# Substitutions in a nanobody against the ribosomal processing protease Prp

Target, the ribosomal processing cysteine protease Prp from Entomoplasmatales: MIKVKVKHESELIIQVEISGHAESGPYGQDLVCAAVSGITFGALNALDIHFSKDIDLEVLENKVIIKNKNLENQSLQTMLEMLKIQLSTIQSQYKQFIEIMEVY

Starting nanobody (VHH): QVQLVESGGGLVQPGGSLRLSCAASGFTSGPYEDTWVRQAPGKGPEWIATIITPIFIFYADSTKGRFTISRDNAKNTLYLQMTSLKPEDTALYYCAREPVLPRRGGGPVYRGPGTQVTVSS

Here is the predicted structure of the unmutated complex.
Amino acid sequence: MIKVKVKHESELIIQVEISGHAESGPYGQDLVCAAVSGITFGALNALDIHFSKDIDLEVLENKVIIKNKNLENQSLQTMLEMLKIQLSTIQSQYKQFIEIMEVY
Amino acid sequence: QVQLVESGGGLVQPGGSLRLSCAASGFTSGPYEDTWVRQAPGKGPEWIATIITPIFIFYADSTKGRFTISRDNAKNTLYLQMTSLKPEDTALYYCAREPVLPRRGGGPVYRGPGTQVTVSS
Repeated sequence: MIKVKVKHESELIIQVEISGHAESGPYGQDLVCAAVSGITFGALNALDIHFSKDIDLEVLENKVIIKNKNLENQSLQTMLEMLKIQLSTIQSQYKQFIEIMEVY
Repeated sequence: QVQLVESGGGLVQPGGSLRLSCAASGFTSGPYEDTWVRQAPGKGPEWIATIITPIFIFYADSTKGRFTISRDNAKNTLYLQMTSLKPEDTALYYCAREPVLPRRGGGPVYRGPGTQVTVSS
């Protein structure tokens, strides 16, 4: 199961964490693994290109962490919100394979 | 200076097992996406398995359940554990590596020379 944690401060996204394990498999698991990995690394690359000074990106063995270092950057908030919405869209069809937890 | 070198191939009987290794050297510290590919004589390359990070692992349908990809980052080594080998698994097996964050226009794909696996009686 993939686990996504979205941390907030004053209703702004300050951190996104993706952890757990996804492995391609029969029906549904292949789709979730492909979709979540594409969304995650597409977002990491876009954030690295456009907001490198305002974020920290950590790709660890079992965790991907995106830390927001500039809460005043509205474009960065919009991109982090898009990442959250894309992952929620996958979760809506595949609730057994991905869990999203929001912390305020 | 970067190098990928495969080992562990050889001649094996049907139903047998082999563990392939891919030693990486000269690479900066990750993260990397690593892949096993095979190519049989007279055929195009066939993707076998990919590990992007330990979170995301993908297998081709033709070898799913028989082959397992893994990586030891401390040893800078990628593995392919093969079981229940069949004659149709006979091929040159090679590893490929690509940066996960190919900043400023994408990084090159690196490939090893391969190790031969022959499955026959």

Numbering runs sequentially along each chain and follows no antibody scheme. In the starting complex, CDR2 supplies most contacts. Binder Phe56 lies among target Ile2, Ala22, Cys33, Val36, Ser37 and Phe41, while the neighboring backbone hydrogen-bonds to target His21, Ala22 and Ser24. From CDR3, Val100 and Leu101 rest against target Phe41 and Leu44, respectively. All structures and binding effects, however plausible, are computed and have not been measured.

## Design 1: I55M

Computed binding goes up with I55M in CDR2. Binder Ile55 touches target Asn62 and Lys63; methionine keeps these partners and also reaches target Ile18, Ser19 and Gly20. The longer, unbranched side chain probably fills this space better. Elsewhere, binder Asn73 gains a hydrogen bond to target Glu61, while binder Ile57 lets go of target His21, Ala22 and Ser24. This design becomes the current lead.

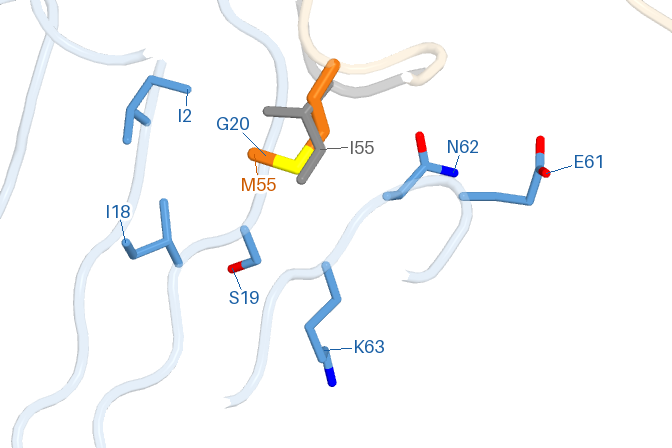
I55M beside target Ile18, Ser19, Gly20, Asn62 and Lys63, with the old side chain in gray, the new one in orange and target residues in blue. Each close-up shows one of several predicted models, with close polar atoms joined by dashes; a bond that most other predictions lack is treated as absent in the text.

## Design 2: F56I

F56I sends computed binding sharply down. In the current lead, binder Phe56 lies against Val36, Ser37 and Phe41 on a target helix. With isoleucine, the nanobody cannot be placed reliably, suggesting that a smaller, branched hydrocarbon is a poor replacement for the broad ring. Phenylalanine stays.

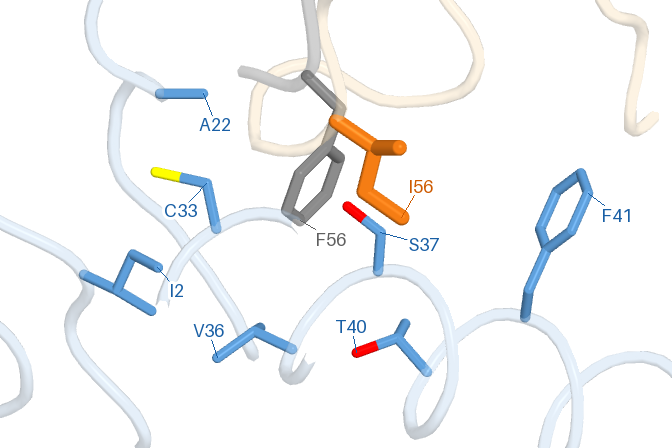
F56I among target Ile2, Val36, Ser37 and Phe41.

## Design 3: P54S

With P54S, computed binding is essentially unchanged. Binder Pro54 rests against target Glu61, whereas serine, with its backbone NH and hydroxyl, hydrogen-bonds to it. Binder Thr53 also meets that glutamate, but binder Val100 and Leu101 lose contact with target Asn45, so gains and losses may cancel. The current lead remains design 1.

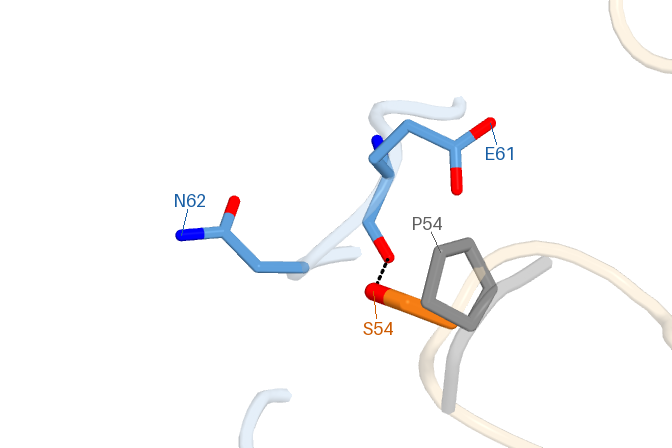
P54S next to target Glu61 and Asn62.

## Design 4: R104V

The CDR3 substitution R104V brings computed binding down. Binder Arg104 forms a salt bridge with target Asp48, while the short, neutral valine finds no lasting partner. Binder Arg103 also loses its hydrogen bond to the backbone of target Asp48 and its contact with target Ile49, so the cost may extend along the loop. The substitution is dropped.

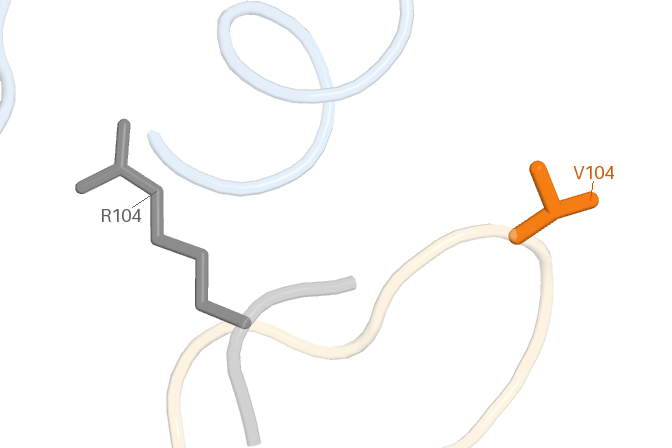
R104V, with the old binder overlaid on the new pose and no target residue near enough to draw.

## Design 5: M55I/R104T

Computed binding goes far down with M55I/R104T. The pair removes both the binder methionine that reaches target Ile18 and the arginine that pairs with target Asp48, and no dependable complex is predicted. Designs 1 and 4 suggest that each change could contribute, although their shares cannot be separated. Neither is kept.

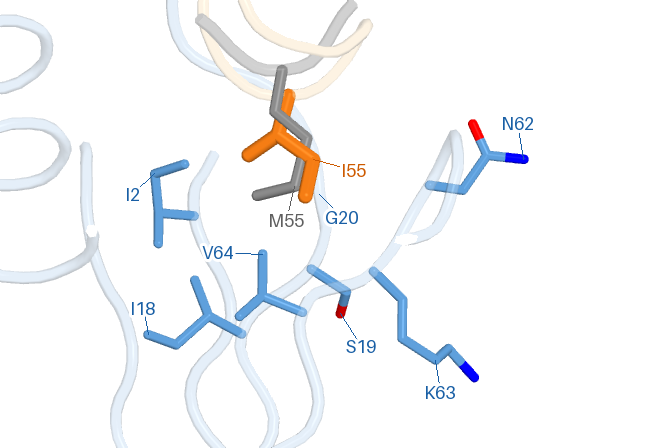
M55I near target Ile18, Ser19, Gly20, Asn62 and Lys63.

## Design 6: M55L/R104S

M55L/R104S also takes computed binding steeply down. At binder position 55, leucine is hydrophobic but shorter than methionine, and at 104, serine cannot form a salt bridge with target Asp48. The modelled arrangement is too uncertain to show new contacts, and leucine cannot be judged apart from serine. Design 1 is still the current lead.

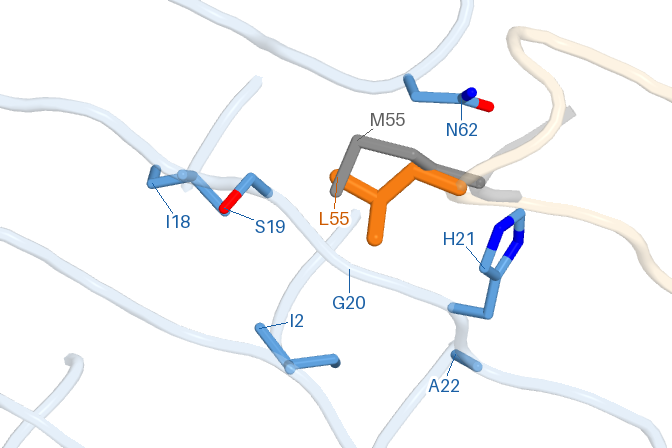
M55L with target Ile18, Ser19, Gly20 and Asn62.

## Design 7: R103L

After R103L, computed binding goes down. Binder Arg103 lies along target Asp48 and Ile49 and hydrogen-bonds to the aspartate's backbone. Leucine touches target Asn45 instead. Its side chain has less reach and no hydrogen-bond donor, which plausibly explains the loss. Arginine is retained.

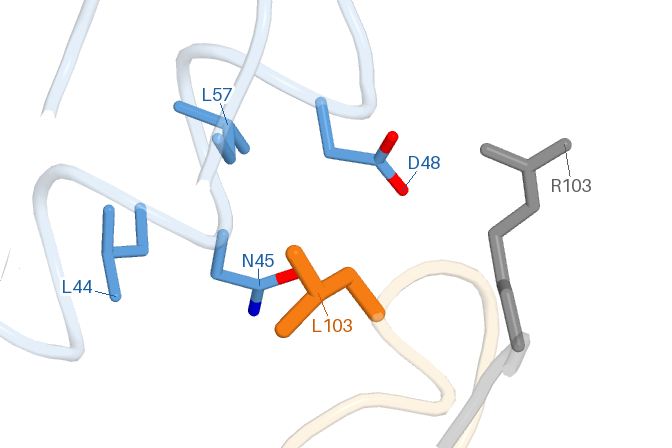
R103L near target Leu44, Asn45 and Asp48, with the old binder superimposed on the new pose.

## Design 8: P102I

P102I moves computed binding up. Binder Pro102 only grazes target Asn45, whereas isoleucine settles against it and hydrogen-bonds to it through the binder backbone. Binder Arg103 also gains a salt bridge with target Asp48. Removing proline frees an amide NH and relaxes the backbone, which may let CDR3 follow the target helix more closely. The current lead is now I55M/P102I.

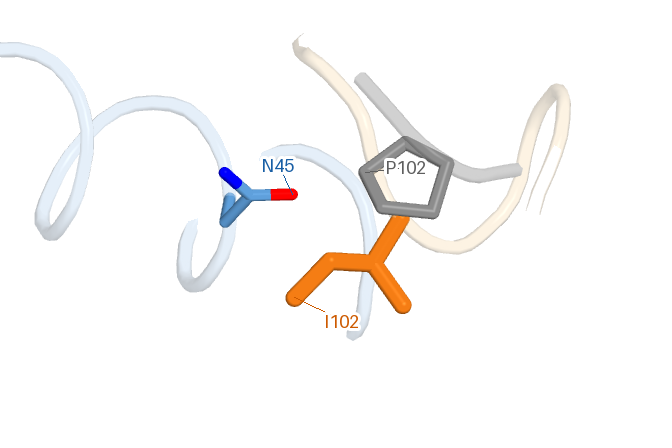
P102I beside target Asn45.

## Design 9: F56I

Repeated on the new current lead, F56I again drives computed binding far down. Binder Phe56 here contacts target Ile2, Val36, Ser37 and Phe41, and the isoleucine variant has no trustworthy placement. The altered CDR3 apparently cannot compensate for the missing ring, and the substitution is discarded.

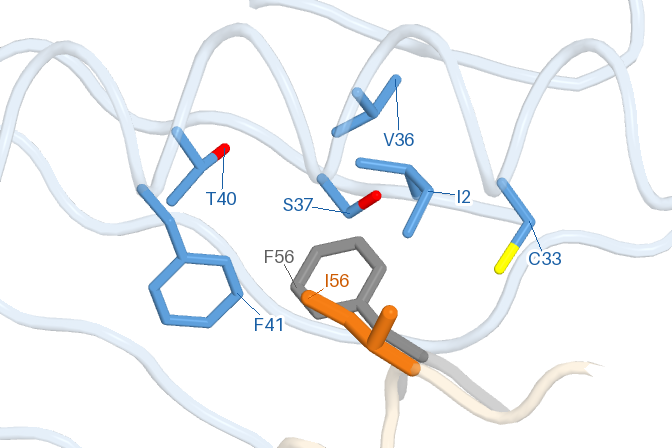
F56I overlaid on the earlier design's pose, among target Ile2, Val36, Ser37 and Phe41.

## Design 10: I52M

Computed binding goes down with I52M. Both side chains at this CDR2 position touch target Phe41. Binder Thr53 now joins in on that ring, while binder Arg104 no longer lies closely against target Asp48. These small differences do not clearly explain the result. The binder keeps Ile52.

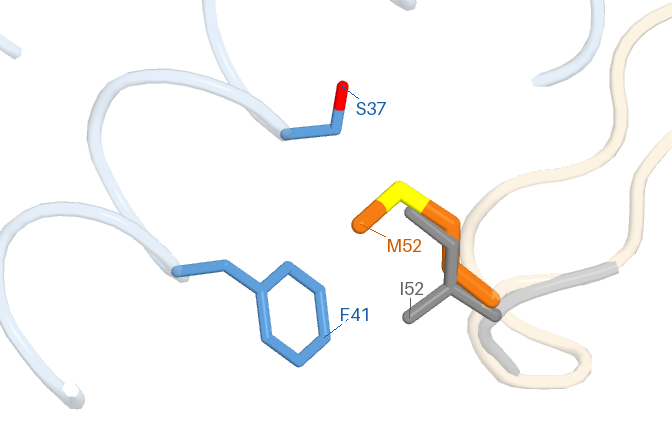
I52M alongside target Ser37 and Phe41.

## Design 11: Y59T/L101D

For Y59T/L101D, computed binding goes down by a large margin. Binder Tyr59 has no persistent target contact in the current lead, whereas binder Leu101 sits against target Leu44 and Asn45. The variant yields no reliable complex. A carboxylate beside target Leu44 and near the acidic Asp48 is a likely liability, but an effect of Y59T cannot be excluded. Both are set aside.

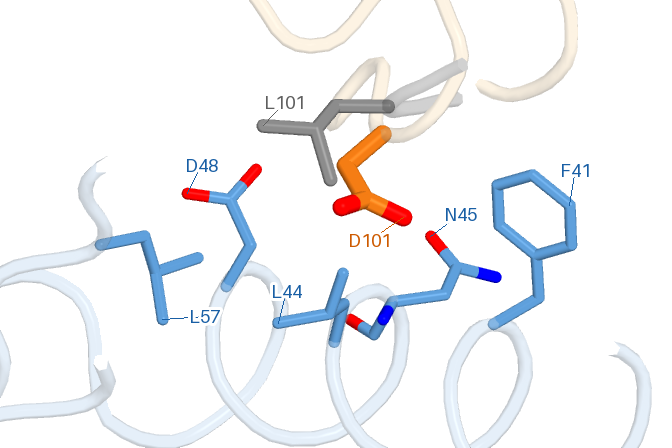
L101D near target Phe41, Leu44, Asn45 and Asp48.

## Design 12: F56S

F56S pushes computed binding strongly down. Serine hydrogen-bonds to target Ser37 but gives up the ring's contacts with target Ile2, Val36 and Phe41. The nanobody shifts, separating binder Met55 from target Asn62 and Lys63, and binder Phe58 from target Cys33. A polar bond seems a poor exchange for so much nonpolar surface, and the current lead stands.

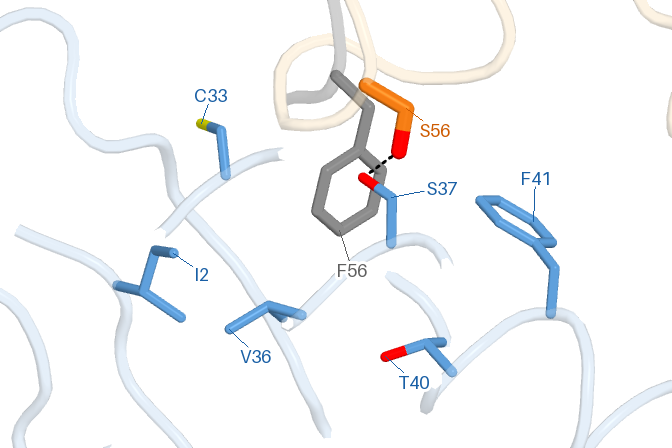
F56S surrounded by target Ile2, Val36, Ser37 and Phe41.

## Design 13: L101R

With L101R, computed binding goes down steeply. The binder loses the leucine that covers target Leu44 and Asn45, and its position on the target becomes uncertain. Although target Asp48 is nearby, a positive charge is not rewarded. Together with design 11, this suggests a preference for a nonpolar side chain over either charge. Leucine remains.

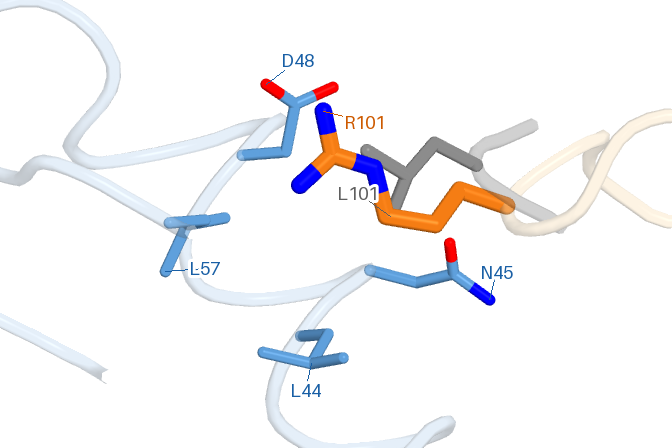
L101R next to target Leu44, Asn45 and Asp48.

## Design 14: F56Y/V100Y

Computed binding goes sharply down with F56Y/V100Y. Binder Tyr56 keeps the phenylalanine's partners, adds target Ala22 and Cys33, and hydrogen-bonds to target Thr40. Binder Tyr100 preserves the valine's contacts with target Phe41 and Asn45. However, binder Met55 parts from target Asn62 and Lys63. The added contacts do not account for the outcome; a buried hydroxyl or extra bulk might, but neither substitution is isolated. The pair is dropped.

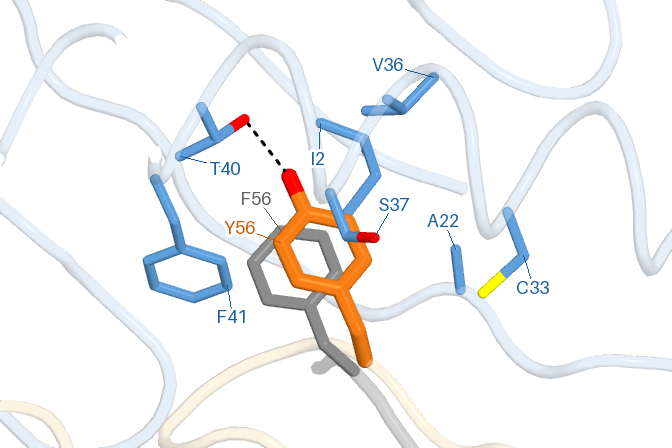
F56Y among target Ala22, Cys33, Ser37, Thr40 and Phe41.

## Design 15: F58D

The CDR2 substitution F58D takes computed binding far down. Binder Phe58 covers target Cys33 and Ala34, whereas aspartate holds no stable contact. Binder Met55 also loses target Ser19, Asn62 and Lys63. A short, charged side chain is probably ill suited to this largely nonpolar patch. Design 8 remains the current lead.

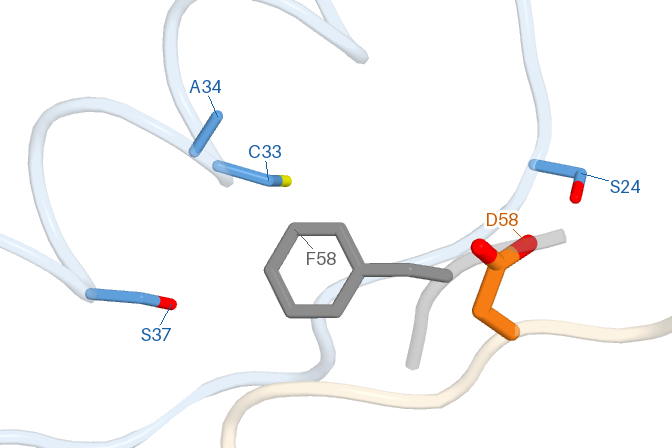
F58D beside target Ser24, Cys33, Ala34 and Ser37.

## Design 16: P54S/P108R

With P54S/P108R, computed binding goes up. Binder Ser54 exchanges the proline's backbone hydrogen bond to target His21 for hydrogen bonds with target Glu61. That glutamate also gains a contact with binder Thr53 and a salt bridge with binder Arg71, while binder Arg104 releases target Asp48. Neither residue at CDR3 position 108 steadily touches the target. Because P54S alone is neutral in an earlier background, the gain can only be assigned to the pair. Both join I55M and P102I in the current lead.

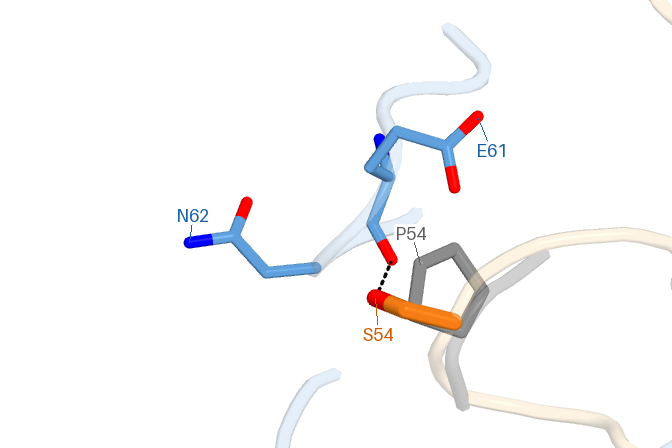
P54S with target Glu61 and Asn62.

## Design 17: R103G

R103G brings computed binding down. Binder Arg103 now forms a salt bridge with target Asp48, hydrogen-bonds to its backbone and to target Ser52, and lies against target Ile49. Glycine merely brushes target Asn45. Binder Arg104 recovers its own bridge to the aspartate, apparently without making up the loss. The substitution is not kept.

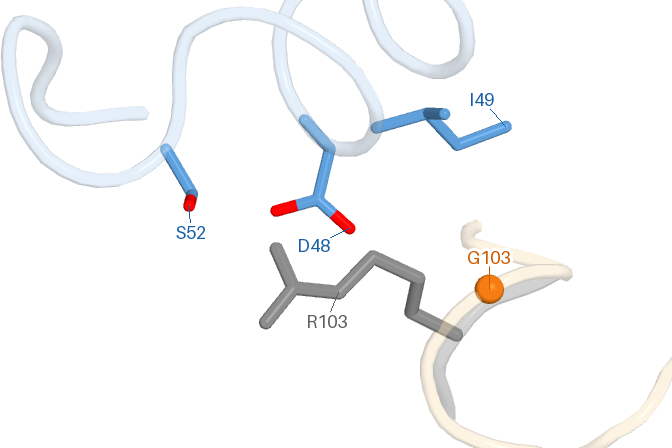
R103G near target Asp48, Ile49 and Ser52.

## Design 18: M55D/F58I

Computed binding goes down heavily with M55D/F58I. Binder Asp55 hydrogen-bonds to target Gly20, His21 and Glu61 but lacks the methionine's contacts with target Ile18, Ser19 and Lys63. Binder Ile58 keeps target Ala34 and loses Cys33. Poorer packing at either position, or the cost of burying a charge, could be responsible. The current lead is unchanged.

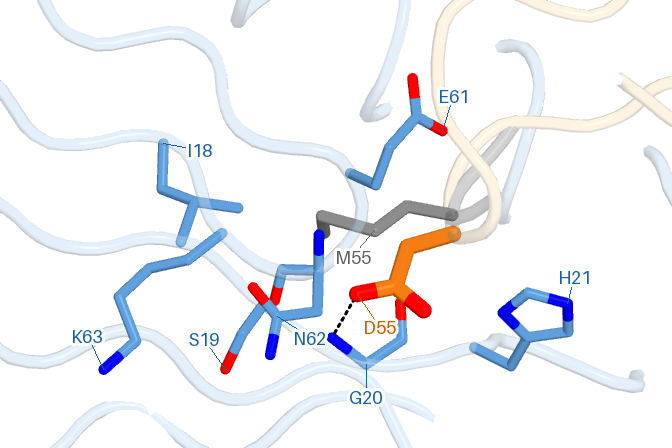
M55D among target Ile18, Gly20, His21, Glu61 and Asn62.

## Design 19: S54E/F58H

S54E/F58H leaves computed binding about level. Binder Glu54 retains the backbone hydrogen bonds to target Glu61, despite losing the hydroxyl and bringing like charges together. Binder His58 covers target Cys33 and Ala34 as phenylalanine does, and binder Leu101 gains contact with target Asp48. Backbone bonding at 54 and a flat ring at 58 may suffice, although opposing effects could also cancel. Neither substitution is carried forward.

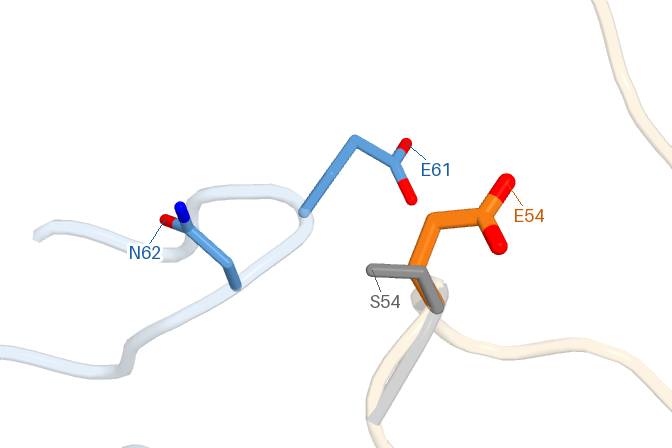
S54E alongside target Glu61 and Asn62.

## Final design: P54S/I55M/P102I/P108R

Design 16 is the best overall, with computed binding far above that of the starting nanobody and a confidently predicted interface.

Final sequence: QVQLVESGGGLVQPGGSLRLSCAASGFTSGPYEDTWVRQAPGKGPEWIATIITSMFIFYADSTKGRFTISRDNAKNTLYLQMTSLKPEDTALYYCAREPVLIRRGGGRVYRGPGTQVTVSS

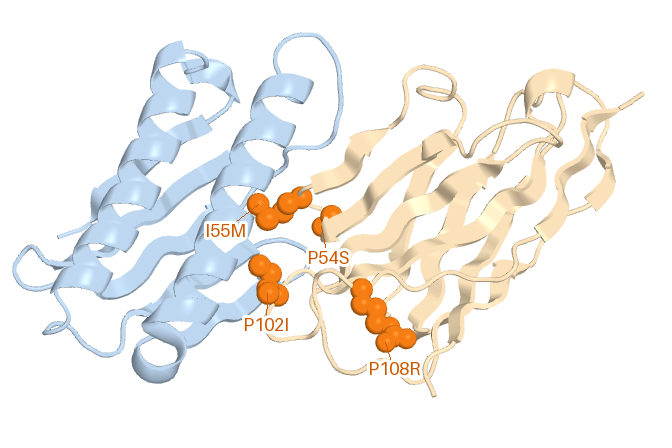
The whole final complex, with the target in pale blue, the binder in pale orange and the side chains that differ from the start as orange spheres.

## What the predictions favor against Prp

In CDR2, the predictions favor hydrophobic side chains of particular shapes. Binder position 56 prefers phenylalanine against target Val36, Ser37 and Phe41, and position 55 prefers a long, flexible methionine reaching target Ile18 through Gly20. Binder position 58 suits a ring over target Cys33 and Ala34, with histidine tolerated in one paired design. At binder position 52, isoleucine fares better than methionine against target Phe41. Target Glu61 accepts hydrogen bonds from binder Ser54 and polar contacts from framework Arg71 and Asn73, though a gain with P54S is seen only alongside P108R.

In CDR3, the models favor a nonpolar Leu101 on target Leu44, isoleucine over proline at 102 beside target Asn45, and a long, cationic Arg103 at target Asp48. Binder Arg104 is preferred to valine, although its salt bridge is absent from the final complex.

The predictions argue against shrinking binder Phe56, placing a charge at binder position 58 or 101, and shortening either Arg103 or Arg104 in CDR3. Tyrosine at binder position 56 and aspartate at 55 are also suspect, though tested only in pairs. At these two positions, designs that add side-chain hydrogen bonds while disturbing the existing packing consistently have much weaker computed binding.